Q: What surface of Bacillus serine O-acetyltransferase does this 90-residue minibinder cover?

The target is: HILYKLDIPLMPRLMSEYAHSKTGIDIHPGAKIDTNFFIDHGTGIVIGQTSIIGKNVKIYQGVTLGALSIKNSNKYNQTEKQRHPTIEDDVTIYAGATILGGDTIIGRGTVIGGNVWVTKSIPSYSKVVNLPNIQIQSSRL

The starting binder is: SEEKVRILASLFKEIAKEEGLENALEVLSQMYEAADDDELMEKRVEFVQEKGLQNIFRRVLRAIDKLDIDAEEFKKAFELFKKEVKEENQ

Computed backbone of the complex, before any changes:
Amino acid sequence: HILYKLDIPLMPRLMSEYAHSKTGIDIHPGAKIDTNFFIDHGTGIVIGQTSIIGKNVKIYQGVTLGALSIKNSNKYNQTEKQRHPTIEDDVTIYAGATILGGDTIIGRGTVIGGNVWVTKSIPSYSKVVNLPNIQIQSSRL
Amino acid sequence: SEEKVRILASLFKEIAKEEGLENALEVLSQMYEAADDDELMEKRVEFVQEKGLQNIFRRVLRAIDKLDIDAEEFKKAFELFKKEVKEENQ
């Protein structure tokens, strides 16, 4: 449907790699993806049905563009409701990041760091990173 | 559909085997309570992250998207999973 109307420069390469080795790349054909979409190390990626991806977006392995909630089939607007994020132009999403929700917009030029979880919109030209805490507990026995 | 429910329940069992039954039950219970509620689900993401169980949550969310699961199907899959776990302990 909508996927067949989009040019995705990496799709033939991904199909070839899938044929030679089974990859965990699941891009729903309903996703709206603009030009120059690049997937690096395309393993473990999920892009949900109502995702909107702008131009020059780069995504690394293990990235999830998902719904925040579980759909309710009794809603009239379910087939047209956006439940997955919007990724604006020039965004880079590093490995293992999880971005959820149809109201979530990742602004132009933003960089999403590895393994970051995002459930709210991020302004343009931002850098979102985890600040990891390491707690070391030693046993004396 | 019934097939989706069975597939999802099978995934829940796989997660329980890999991550521990208690951990799987906690995450699935949180999602069960929030299945129909976007705002509550967002808070459950935060709660699960505090416990370090976010990988389970992500696996379940990804399966829900891939299988096009609705809230009723999710709840049925969780009930089926709990039933099968109880039967295996007999």

A: Its helices lie across several strands and their adjoining loops, including the target's T98, L100 and W117 and its loop from A67 to S73. All structures and binding outcomes here are predictions from a modelled interface, not measurements.

Q: What does R58K do in the binder's fourth helix?

A: It is predicted to be harmless. Lysine keeps arginine's positive charge, its hydrogen bonds to target T98 and the G96 backbone, and its contact with W117. The starting design stays.

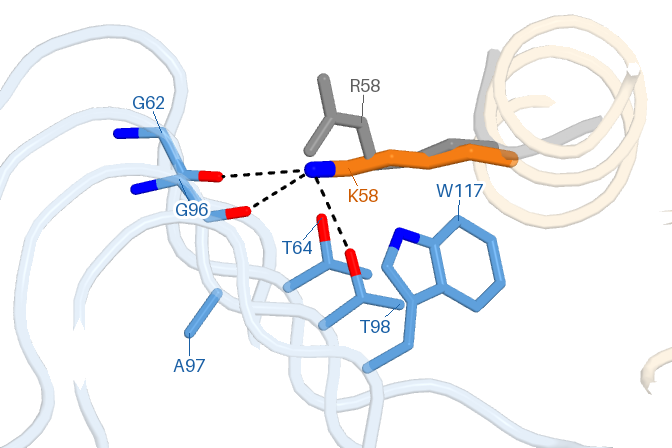
R58K beside target G96, T98 and W117, with the old side chain gray, the new one orange and target residues blue. Here and below, any dashes link polar atoms that lie close in one sampled model; the description keeps to bonds found in a majority of the models.

Q: And M41G with V45T, in the third helix?

A: The pair is predicted to be harmless, but is not kept. Glycine gives up most contact with target L68, while threonine, similar in shape to valine, still rests against target W117.

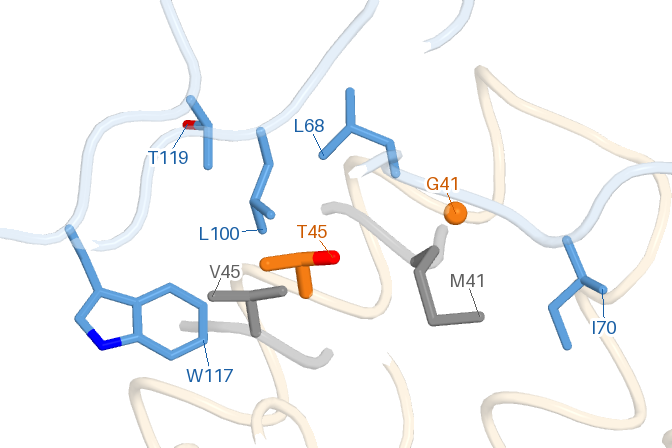
M41G and V45T near target L68 and W117.

Q: What about D65F with D68Y?

A: This mutant is predicted to be harmful. The rings find new contacts, but a hydrogen bond to target H84 and a salt bridge to target K71 disappear, and the binder shifts. Those polar links may help position it.

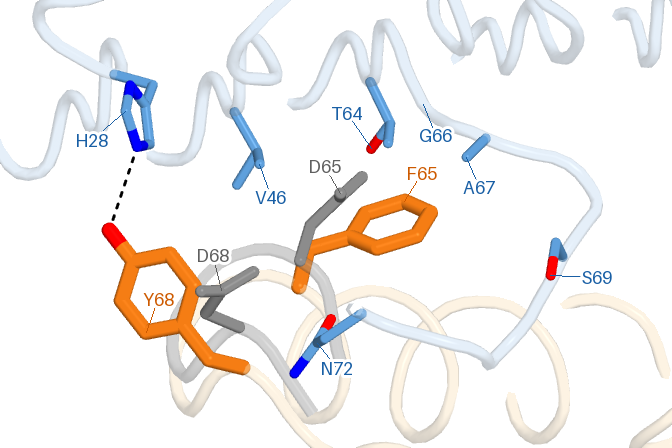
D65F and D68Y near target V46, T64 and N72.

Q: How does D70Y fare?

A: It is predicted to be helpful, giving the best design so far. This loop residue trades a hydrogen bond to target S73 for added contact with N72. The broad ring probably covers target K71 to S73 better.

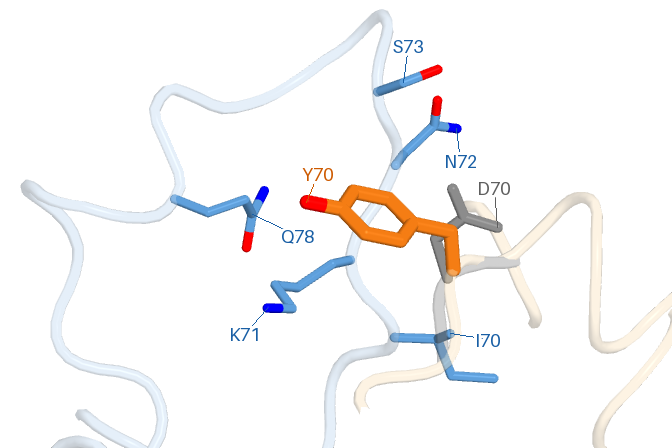
D70Y beside target K71, N72 and S73.

Q: What happens with R58S and I69F?

A: Together they are predicted to be harmful. Serine loses arginine's hydrogen bonds to target G62, T64 and T98. Binder residue 69 only grazes the target either way, so serine's short reach is the likelier cause.

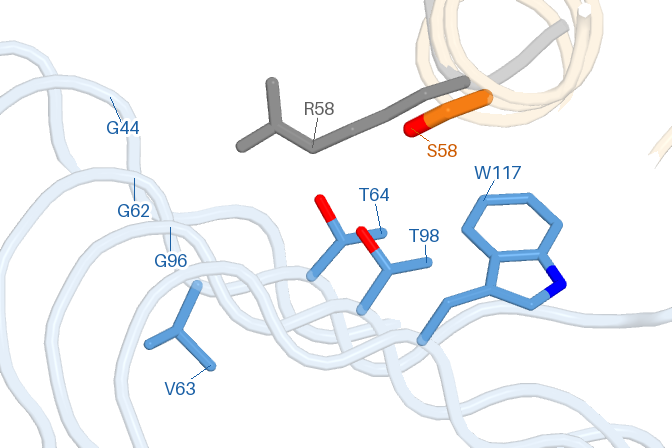
R58S near target G62, T64 and T98.

Q: And R58E with Y70K?

A: That combination is predicted to be very harmful. Glutamate still bonds to target T64 and T98, but cannot donate a hydrogen bond to the G62 backbone. Lysine loses tyrosine's contacts with target N72 and S73, so both mutations may contribute.

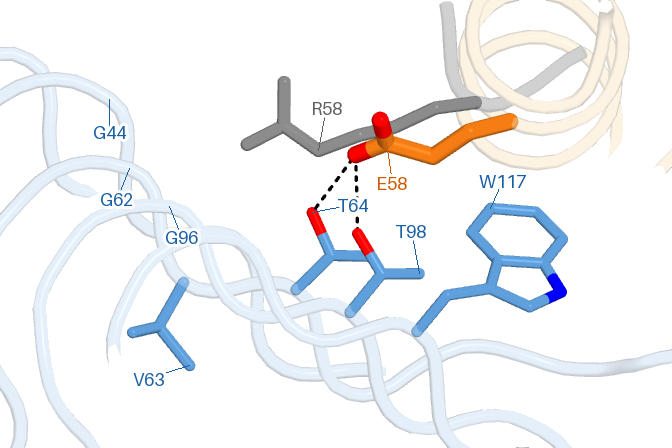
R58E near target G62, T64 and T98.

Q: What about M41Y with R58Y?

A: These are predicted to be severely harmful. The mutant has no reliable modelled placement, so its contacts cannot be read. Either ring might be too bulky for its site.

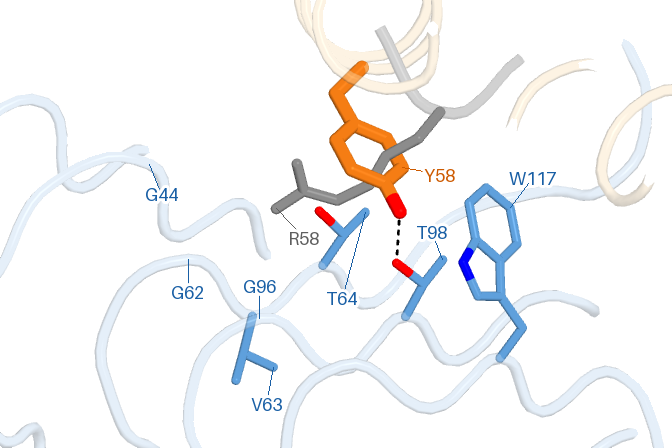
R58Y with target T64, T98 and W117.

Q: Does Q54N matter?

A: It is predicted to be harmless, and is not carried forward. The shorter amide still reaches target W117.

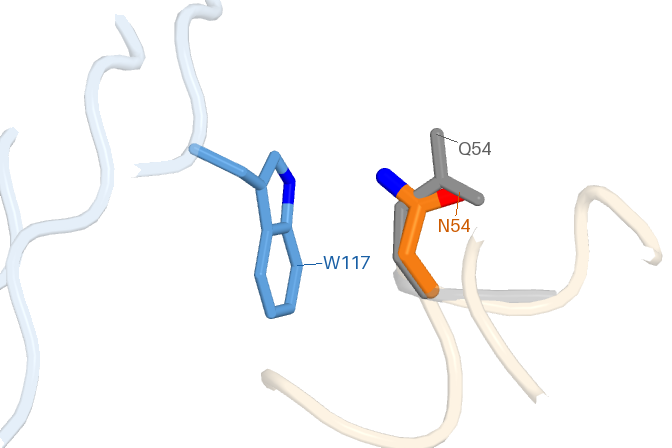
Q54N beside target W117.

Q: How about V45P with D65G?

A: The pair is predicted to be harmful. Glycine loses the hydrogen bond to target H84, while proline still touches target L68 and W117. Both residues also tend to destabilize helices, which could add to the cost.

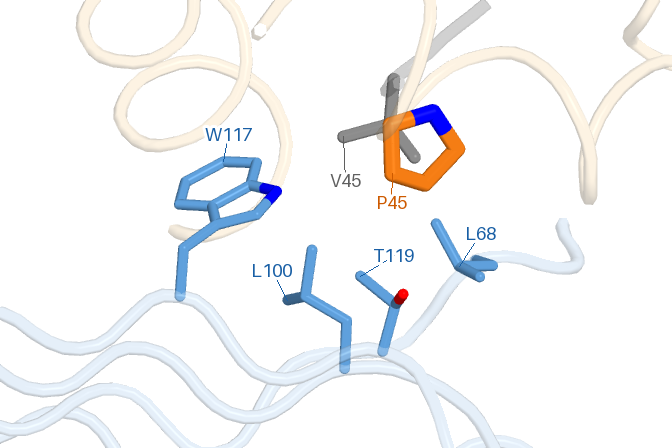
V45P near target L68, W117 and T119.

Q: What if R58K comes with A71R?

A: This is predicted to be helpful, and both enter the best design so far. Lysine bonds to target T98 and the G62 and G96 backbones, while binder residue 71 keeps its backbone bond to target K71. Binder A35 and D38 gain contacts along target L68 to I70. R58K alone made little difference earlier, which hints at A71R, though its own contacts do not explain the gain.

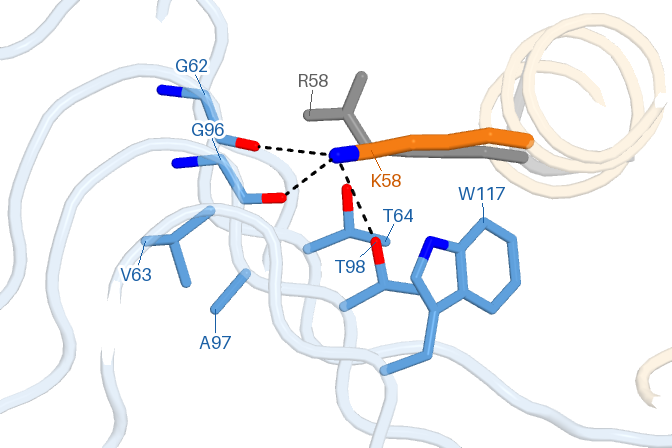
R58K beside target G62, G96 and T98.

Q: What does M41W do?

A: It is predicted to be very harmful. Methionine touches only target L68, whereas tryptophan spreads onto S69 and I70. However, binder D38 loses contacts with target L68 and S69, and binder D36 its bond to target N72. The large ring may crowd out its neighbors.

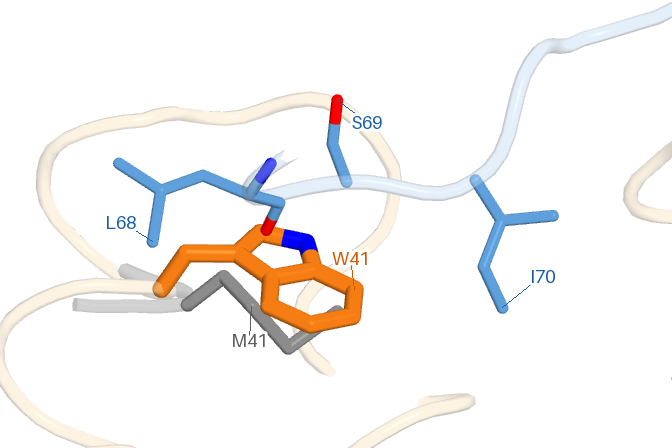
M41W beside target L68, S69 and I70.

Q: And L61A?

A: This mutation is predicted to be strongly harmful. Leucine nestles against target L100 and W117, while alanine makes no lasting contact, probably leaving a hydrophobic gap.

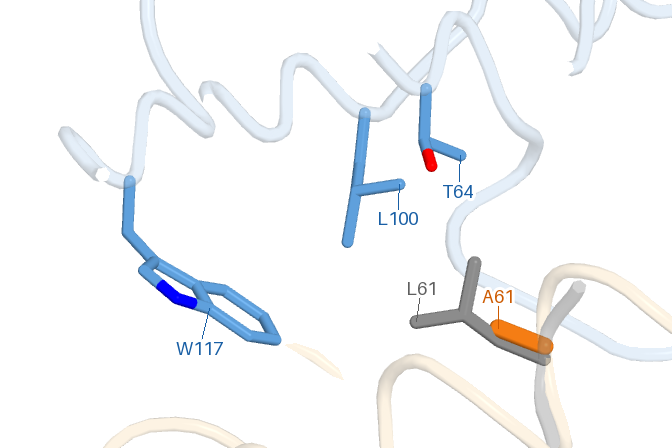
L61A near target L100 and W117.

Q: What about D38S with K58M?

A: Together they are predicted to be very harmful. Serine loses aspartate's hydrogen bonds to target S69. Methionine still touches target W117 but drops the bonds to G62, G96 and T98. Losing polar links at both sites plausibly explains the result.

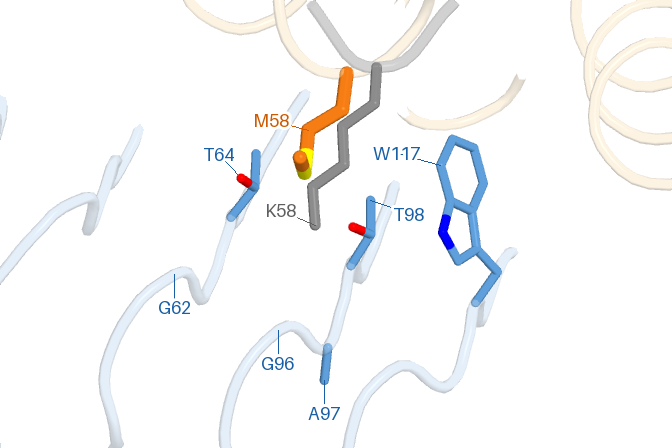
K58M near target G96, T98 and W117.

Q: How do D65E and R71M fare?

A: They are predicted to be helpful, and this mutant becomes the best design so far. Glutamate keeps the bonds to target A67 and H84 and adds packing against V46, G66 and H84. Methionine retains the backbone bond to target K71 and lies against I70 and N72. Either could help by adding packing while preserving hydrogen bonds.

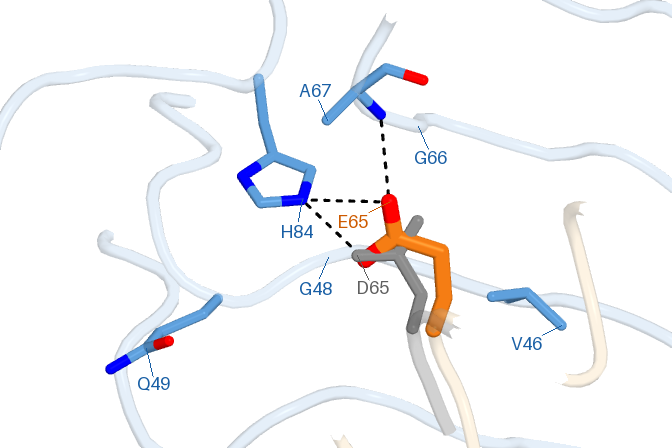
D65E beside target V46, A67 and H84.

Q: And E42L with E72D?

A: The pair is predicted to be harmless, but is not adopted. Leucine still touches target L68 and T119 without the salt bridge to K120, and aspartate loses the bond to target S73. Those links appear dispensable.

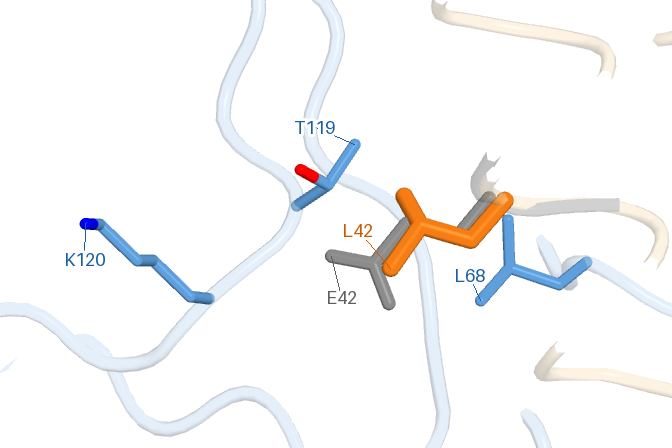
E42L near target L68, T119 and K120.

Q: What about I69A with Y70D?

A: This mutant is predicted to be harmless, leaving the best design so far unchanged. Binder residue 69 remains peripheral, and aspartate regains its bond to target S73 while losing contact with N72. Tyrosine's earlier advantage may depend on its surroundings.

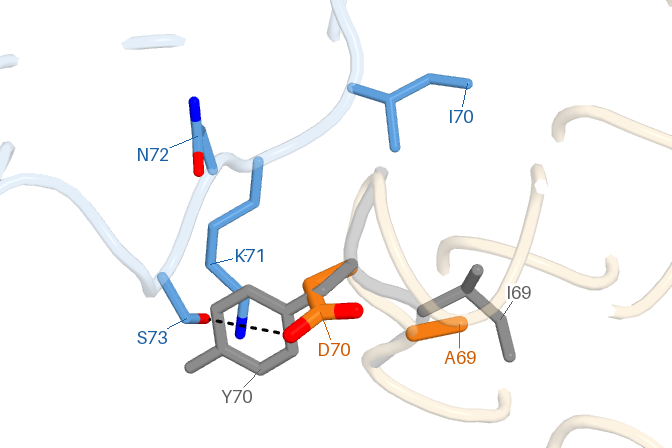
I69A and Y70D near target I70, K71 and S73.

Q: What does L61A do in this background?

A: It is again predicted to be harmful, though less severely. Contact with target L100 vanishes, and binder M71 leaves target I70. Here leucine has no contact with target W117 to lose, which may explain the smaller penalty.

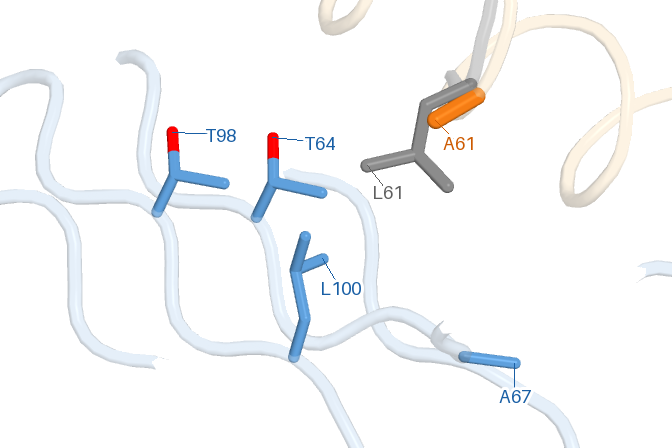
L61A near target T98 and L100.

Q: Which design is best overall?

A: It carries R58K, D65E, D70Y and A71M, and is predicted to bind far better than the start.

Its sequence is: SEEKVRILASLFKEIAKEEGLENALEVLSQMYEAADDDELMEKRVEFVQEKGLQNIFKRVLRAIEKLDIYMEEFKKAFELFKKEVKEENQ

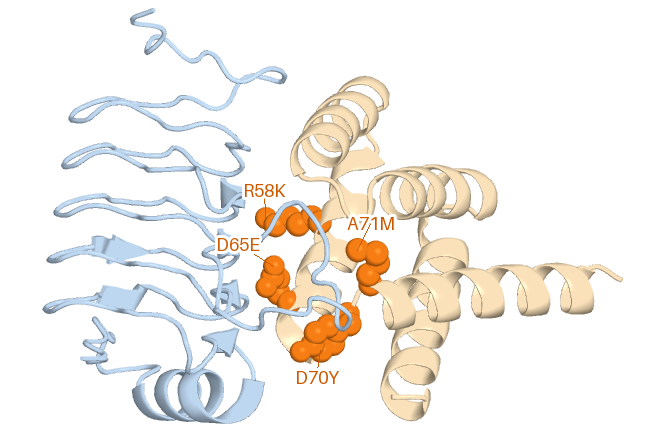
The final complex, with the target pale blue, the binder pale orange and the mutated side chains as orange spheres.

Q: What does this target want from a binder?

A: The predictions favor an interface centered on the fourth helix. Binder position 58 suits lysine or arginine, which donate hydrogen bonds to target T98 and nearby backbone. Position 61 wants leucine's hydrophobic bulk against target L100, and position 65 an acid reaching target H84. Along the target's I70 to S73 loop, the best design uses tyrosine at 70 and methionine at 71, though aspartate can also serve at 70. Binder positions 42, 54 and 72 tolerate the mutations tried.

The predictions disfavor shrinking binder residue 61 or putting tryptophan at 41. They also argue against removing the positive charge at 58 or the acid at 65, though that evidence comes only from paired mutations.